# Fitting an antibody to a DinI family protein

The target, a DinI family protein from Pasteurellaceae, presents a site where acidic side chains sit among tyrosines and aliphatic residues. A binder must cover the greasy surface while replacing the water it strips from neighboring polar groups. All structures and binding outcomes here are computed, not measured.

Target sequence: MMQQSIDLALLKPQSIKEPQFLKAIAIVEEKLKQEYPNAIVRVRQSPSMSGLSVFGFGKNGRKEIEFFLENLFNDSYLFDEY

Starting antibody Fv: VH: QVQLQQSDAELVKPGASVKISCKASGYDITESRIHWVKQKPEQGLEWIGYINPENGYTKYNEKFKGKATLTADKSSSTAYMQLNSLTSEDSAVYFCKMTDPGYWGQGTTLTVSS VL: DIVMTQSQKFMSTSLGNRVSVTCKASQNVYFLLAWFQQKPGQSPKTLIYSAEDRNSGVPDRFTGSGSGTDFTLTINNVQSEDLAEYFCQQQDRAPFTFGGGTKLEIK

Co-folded model of the target and the binder:
Amino acid sequence: MMQQSIDLALLKPQSIKEPQFLKAIAIVEEKLKQEYPNAIVRVRQSPSMSGLSVFGFGKNGRKEIEFFLENLFNDSYLFDEY
Amino acid sequence: QVQLQQSDAELVKPGASVKISCKASGYDITESRIHWVKQKPEQGLEWIGYINPENGYTKYNEKFKGKATLTADKSSSTAYMQLNSLTSEDSAVYFCKMTDPGYWGQGTTLTVSS
Amino acid sequence: DIVMTQSQKFMSTSLGNRVSVTCKASQNVYFLLAWFQQKPGQSPKTLIYSAEDRNSGVPDRFTGSGSGTDFTLTINNVQSEDLAEYFCQQQDRAPFTFGGGTKLEIK
């Protein structure tokens, strides 16, 4: 049985300060771990470009994880700044 | 200085539609999602939905799907909320608000009267 | 939907006192909670975002605390202009629900 893994690299928007961004991506990591409790999940800052690597979820696993992430980003204030 | 200016109060008949405007000044409207909130006397606040003026993406509270339609015009820095098939339950004060920064419009009072 | 409960609908205090307004979420909302002040006849004003961060121009006598499900807005040295209703709102996931509000009266 292959080990499931999710590696998400996120580019910080210029409008958000780095400490706030790091807190936000830690919550994204926690939410992914809750949704996919058997997966090794890493969410990290990328200096150049966002990217998603998915392993061990089968043919449609990446698409399902992309949909989960899209809803997560649209349904929260995680990356908004006052 | 950032300001959200909403359109004037409306008095309308049941079954009609109304379009409330929210014009931003002193800020690039595309830098923030524009949220809409309903407030009835003594019933508190309800979140209706938001629009992302940059790309036109909308998210609605399920309670308001089919009732409210959110749009935005980047060139005029104006967001709009259209309310359809009005009933007395739609009588309220409606606010627009930004999240970045966290400013609120002055509110638009809608009265639906037979 | 996440239910936001403000158990104290009305509070009464005197000038200079310290008062605490509470807000409880039915599910974990992490630190994604805002506090709003609405004075009679006015639109709401954002006081606190991210549970503890004061919005620009908000006096430091307003402090937010808590995380997860239990949150508190504390007003130190209450002033006459603090006569208002205070609402919490969770901002973790749509629909972004509000608490029922707490009306503060100054005696």

Numbering runs sequentially along each chain. Antibody residues carry VH or VL, and unprefixed residues belong to the target. Each variant is compared with the parent sequence, the best design so far, which stays unchanged unless stated.

## The loop from F73 to Y82

VL A34F, in CDR-L1, together with framework VL Y49F makes predicted affinity fall sharply. Both phenylalanines lie against Y82, which the alanine only grazed. However, VH K97 and the VL Q91 backbone lose their hydrogen bonds to Y77, suggesting that added bulk displaces the target loop.

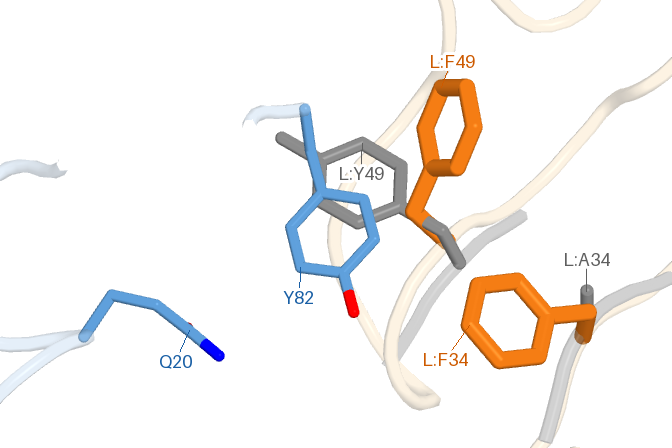
VL Y49F and A34F near Q20 and Y82, with old side chains gray, new ones orange and target residues blue. These views use one predicted model apiece and draw its polar contacts as dashes; only those that persist from model to model count as bonds in the text.

VL F96Y, in CDR-L3, is predicted to be harmful. The phenylalanine rested on D75, S76 and Y77; tyrosine keeps Y77 and hydrogen-bonds to the D75 backbone. Accommodating its hydroxyl may be costly, since VL A94 loses its own bond there and VH K97 releases Y77.

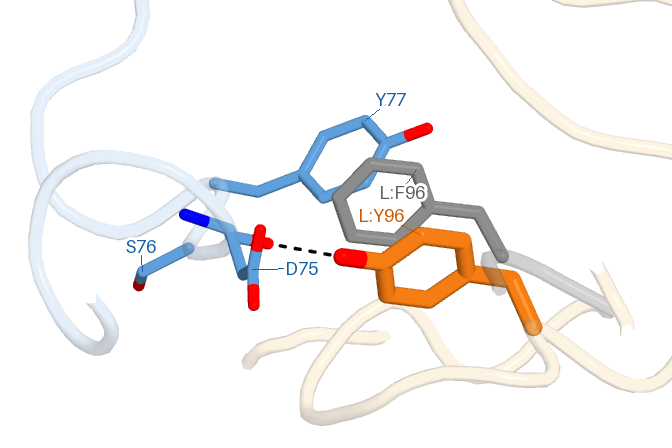
VL F96Y beside D75, S76 and Y77.

With VH R33K in CDR-H1 and VH T99I in CDR-H3, the antibody is expected to be a weaker binder. Arginine's branched guanidinium bonded to the N74 and S76 backbones while forming a salt bridge with D80. Lysine keeps the charge but none of those interactions, which probably outweighs the isoleucine's new contact with Y82.

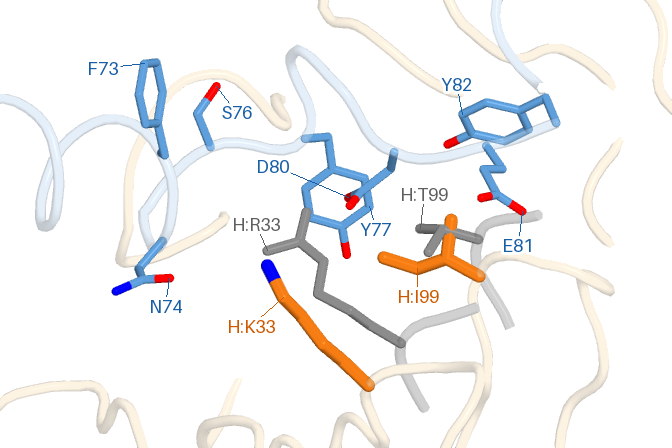
VH T99I and R33K near N74, S76, D80 and Y82.

## The helix and the rim around Y82

Combining VL Y30I and VL Y49L brings a steep fall in predicted affinity. The first tyrosine, in CDR-L1, covered I27, E30 and K31 and hydrogen-bonded to Q34, while the second lay against Y82. No reliable pose emerges, so the effect of losing either ring is unclear.

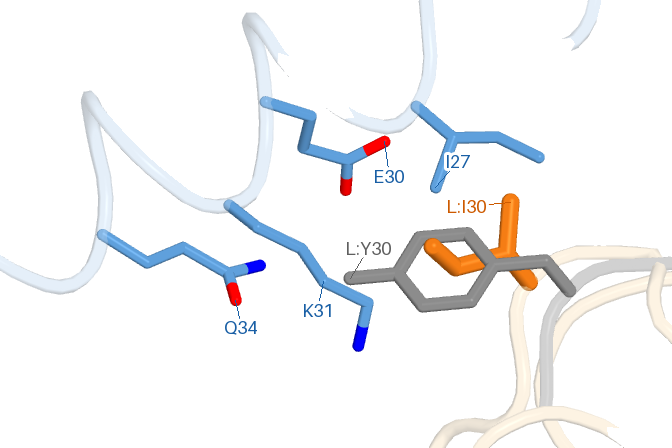
VL Y30I with I27, E30, K31 and Q34.

VL Q91D, in CDR-L3, is predicted to be very harmful. Aspartate preserves the glutamine's contacts with Y77 and Y82, although VH K97 and VL L32 disengage from Y77. The likely cost is burying a carboxylate against an already acidic loop.

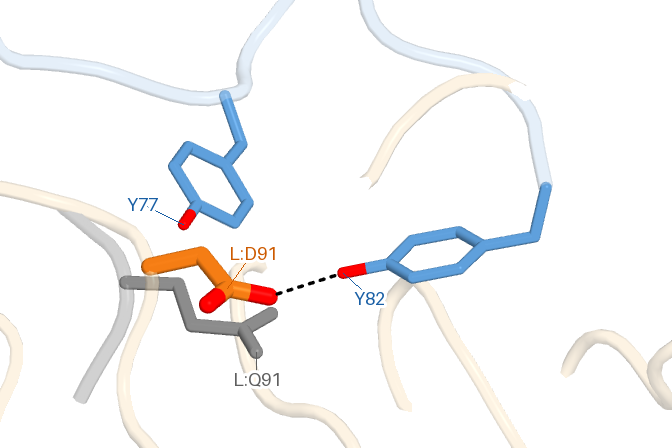
VL Q91D beside Y77 and Y82.

Predicted affinity falls with VH D100H, in CDR-H3, plus VL Y30S. Histidine removes a negative charge near D80, but trades the aspartate's contacts with D80 and E81 for Y82. Serine only brushes I27, so lost helix coverage may mask any electrostatic relief.

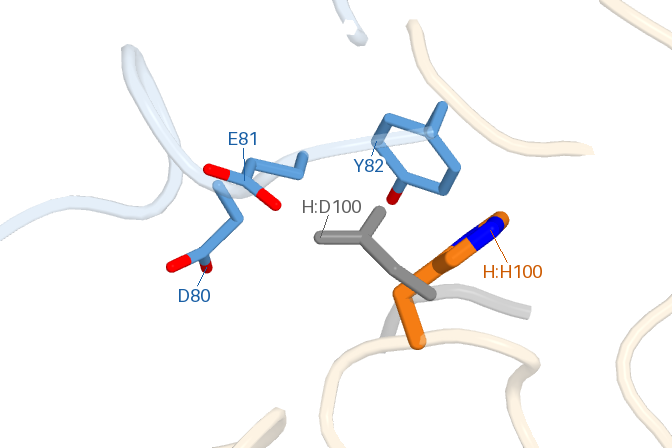
VH D100H near D80, E81 and Y82.

The variant pairing VH R33T with VL Y49W is expected to be a much weaker binder. Tryptophan extends the Y82 contact to E81, but threonine has no lasting contact with the target. Losing arginine's backbone bonds and salt bridge is again a plausible cause.

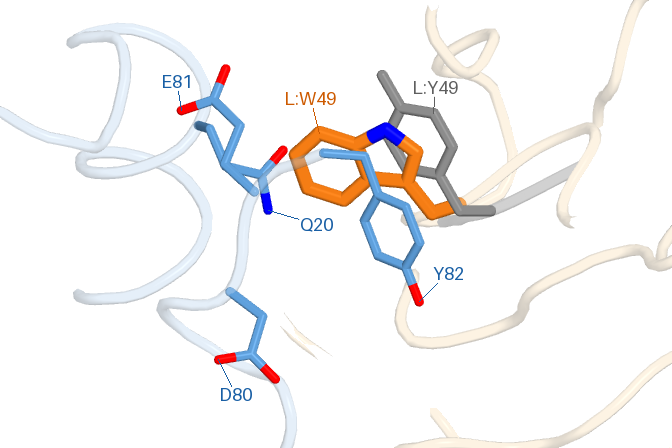
VL Y49W near Q20, D80, E81 and Y82.

VL Y49E with VL D92T, in CDR-L3, lowers predicted affinity. Glutamate still touches Y82 but brings negative charge toward the target's acidic tail, while threonine forfeits the aspartate's salt bridge with K31. Either could be responsible.

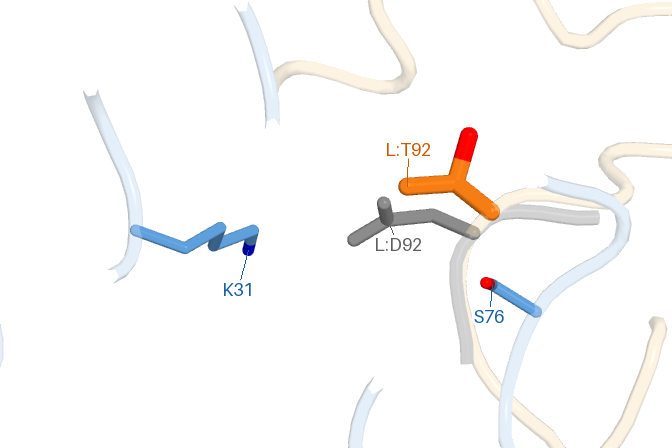
VL D92T near K31 and S76.

## CDR-H3 and its neighbors

VH T99S together with VH D100A raises predicted affinity. Serine retains the threonine's contacts with Y77 and D80 and adds a backbone hydrogen bond to Y82. Alanine nestles against D80, E81 and Y82 without the aspartate's repulsive charge. That relief may explain the gain, though neither substitution is tested alone. Both enter the parent sequence.

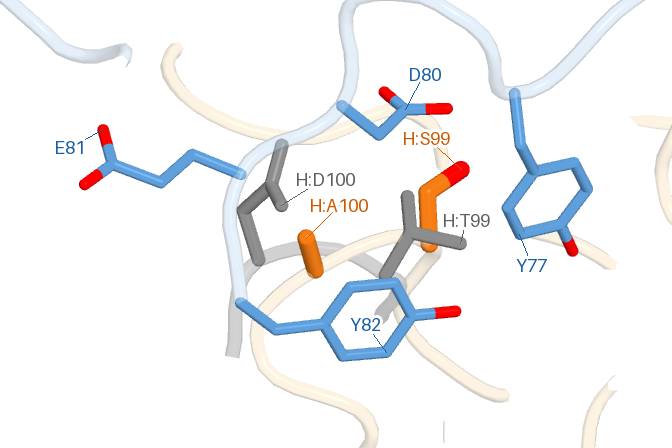
VH D100A and T99S with Y77, D80, E81 and Y82.

A variant carrying VH R33H, Y50R and S99F plus VL F96W is predicted to be far weaker. It replaces the arginine that grips the loop and the CDR-H2 tyrosine bonded to the N74 backbone, and enlarges side chains flanking Y77. Without a trustworthy pose, the cause remains unresolved.

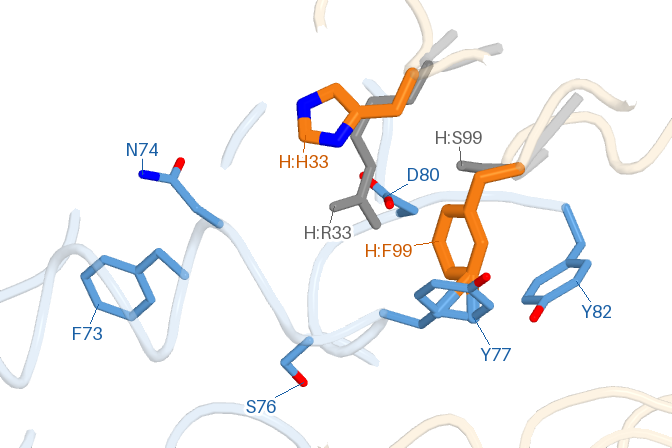
VH S99F and R33H near N74, S76, Y77 and D80.

VH S99H with VL F96W is predicted to be harmful. Histidine hydrogen-bonds to D80, and both new rings touch Y77. Yet VH H35 loses Y77 altogether and VH R33 releases the S76 backbone, as though the larger residues crowd out existing partners.

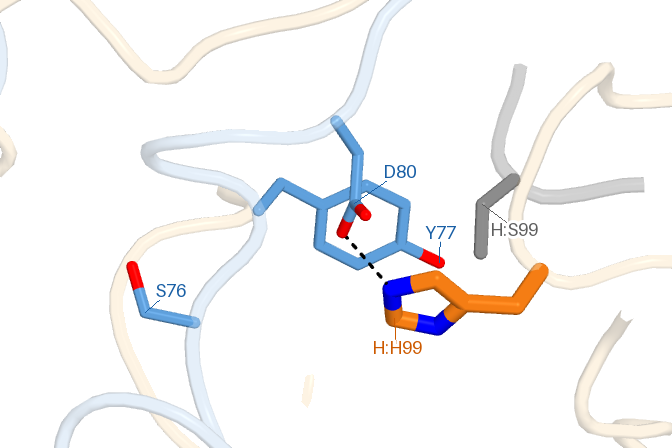
VH S99H beside S76, Y77 and D80.

## The helix face and the N74 turn

Predicted affinity drops sharply with VL Y30R. Arginine keeps the tyrosine's I27 contact and forms a salt bridge with E30, but its charge sits near K31, as does that of VL R93. Repulsion and reduced packing apparently outweigh the new ion pair.

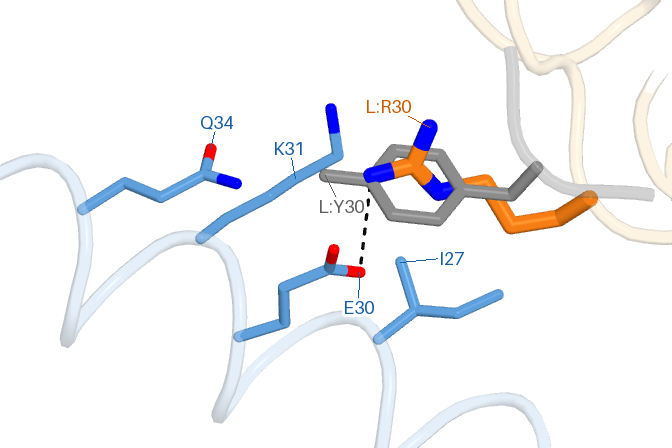
VL Y30R with I27, E30, K31 and Q34.

VH R33Y is expected to give a weaker binder. Tyrosine hydrogen-bonds to N74 but reproduces neither the S76 backbone bond nor the D80 salt bridge. This single substitution is the clearest evidence that arginine suits the position.

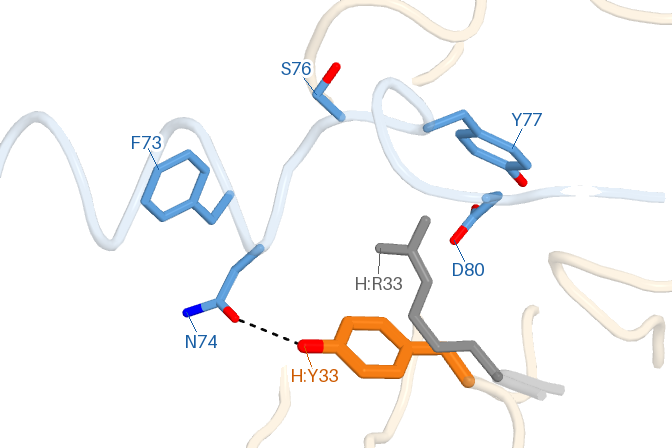
VH R33Y near N74, S76 and D80.

With VH N52R, Y57F and P101K plus VL F31Y, predicted affinity rises. In CDR-H2, arginine hydrogen-bonds to N74, where asparagine had no steady contact, and phenylalanine preserves the tyrosine's packing on N74. In CDR-H3, lysine engages E81 through a salt bridge and a backbone hydrogen bond, where proline barely reached. In CDR-L1, tyrosine keeps the ring against K23 and I27 and bonds to the A24 backbone. The added polar pairing probably helps, but the contributions cannot be separated. The whole set joins the parent sequence.

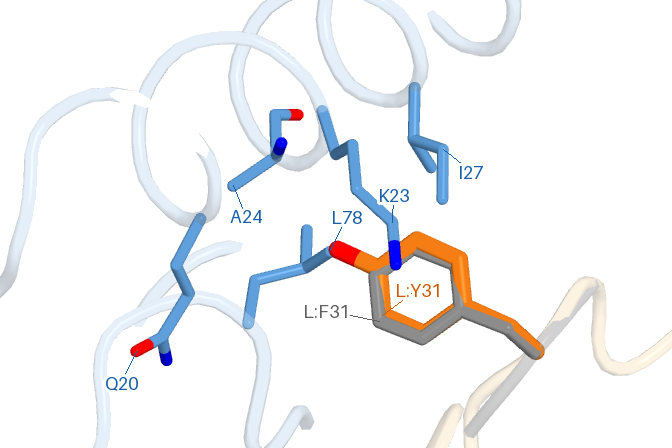
VL F31Y near K23, A24, I27 and L78.

## CDR-L1 and CDR-L3

VL Y30N with VL F96V is predicted to be strongly harmful. Of the old rings' contacts, asparagine retains only I27 and valine only Y77, and VH K97 and VH S99 also lose Y77. Reduced coverage of helix and loop is a plausible explanation.

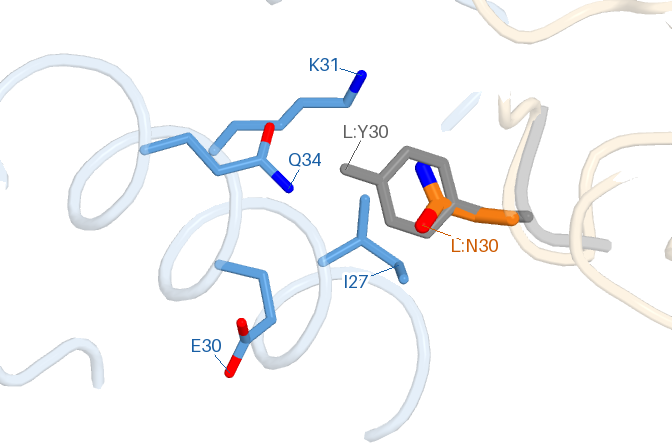
VL Y30N with I27, E30, K31 and Q34.

VL D92E is predicted to be harmless, leaving affinity about the same, and is not retained. Glutamate preserves the K31 salt bridge, suggesting that charge matters more than length here.

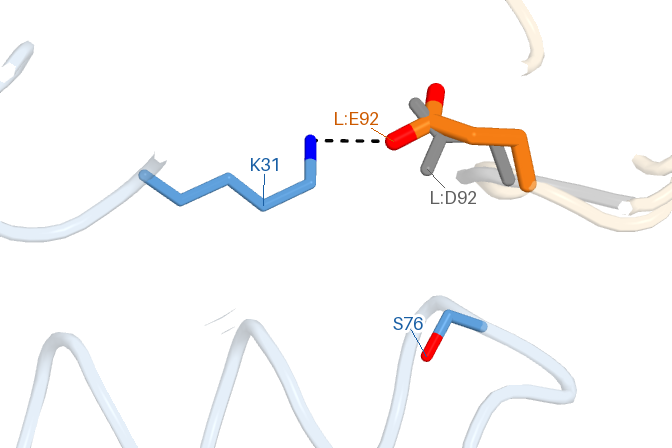
VL D92E near K31 and S76.

VL F96N is predicted to be helpful and is carried into the parent sequence. Asparagine exchanges the ring's packing for a hydrogen bond to the D75 backbone. VH Y50 gains a bond to D75, while VL R93 and VL A94 lose theirs. Tyrosine also bonded to this backbone, so the advantage may lie in doing so compactly, with the bond from VH K97 to Y77 intact.

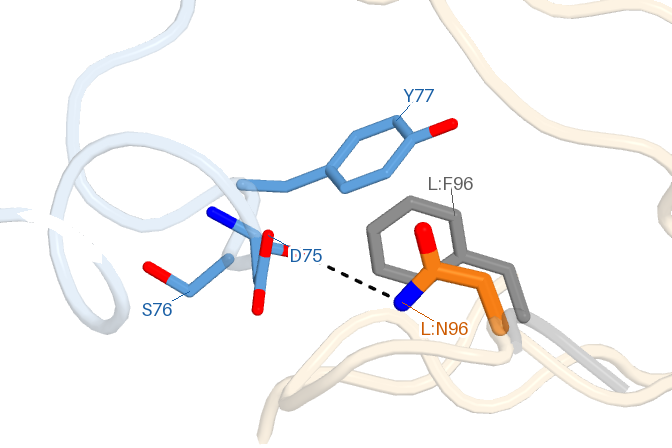
VL F96N beside D75, S76 and Y77.

VH G102P, in CDR-H3, with VL L32Y, in CDR-L1, makes predicted affinity fall steeply. Proline loses glycine's glancing contact with Y82, and tyrosine keeps L78 but trades leucine's Y77 contact for I27. VH R52 also releases N74. Backbone strain or crowding could each shift the interface.

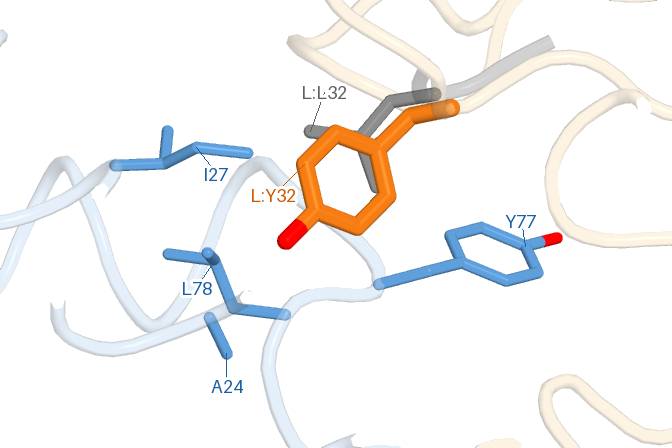
VL L32Y near A24, I27, Y77 and L78.

## What the site wants

The best design carries VH N52R, Y57F, T99S, D100A and P101K with VL F31Y and F96N. It is expected to be a much stronger binder than the starting antibody, and its interface is modelled with confidence.

Final sequence: VH: QVQLQQSDAELVKPGASVKISCKASGYDITESRIHWVKQKPEQGLEWIGYIRPENGFTKYNEKFKGKATLTADKSSSTAYMQLNSLTSEDSAVYFCKMSAKGYWGQGTTLTVSS VL: DIVMTQSQKFMSTSLGNRVSVTCKASQNVYYLLAWFQQKPGQSPKTLIYSAEDRNSGVPDRFTGSGSGTDFTLTINNVQSEDLAEYFCQQQDRAPNTFGGGTKLEIK

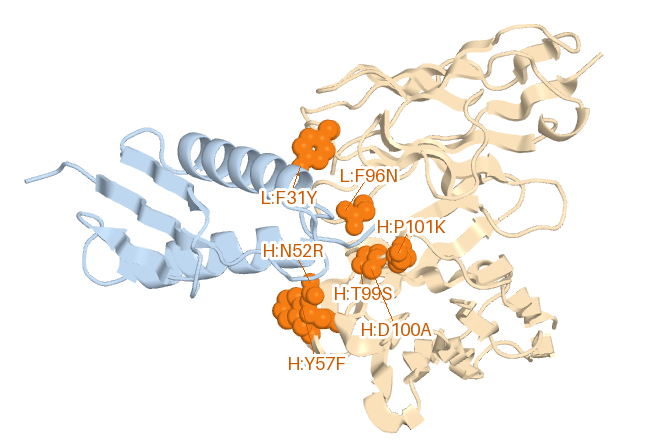
The final complex, with the target pale blue, the antibody pale orange and substituted side chains as orange spheres.

The predictions favor a snug cradle for Y77, with hydrogen bonds from VH H35, VH K97 and the VL Q91 backbone, and packing from VL L32. Around it they favor a small residue at VH 99, a small neutral one at VH 100 and a compact polar one at VL 96.

The acidic loop is best matched by VH R33 at D80, VH K59 at D75 and probably VH K101 at E81, with VH Y50 and VH R52 bonding to N74. The helix favors tyrosine at VL 30, an aromatic ring at VL 31 and an acid at VL 92 facing K31. VL Y49 is worth keeping against Y82, although it is never varied alone.

The predictions argue against extra bulk around Y77 and Y82, carboxylates facing the acidic loop, positive charge at VL 30, and new contacts bought by loosening the hold on Y77.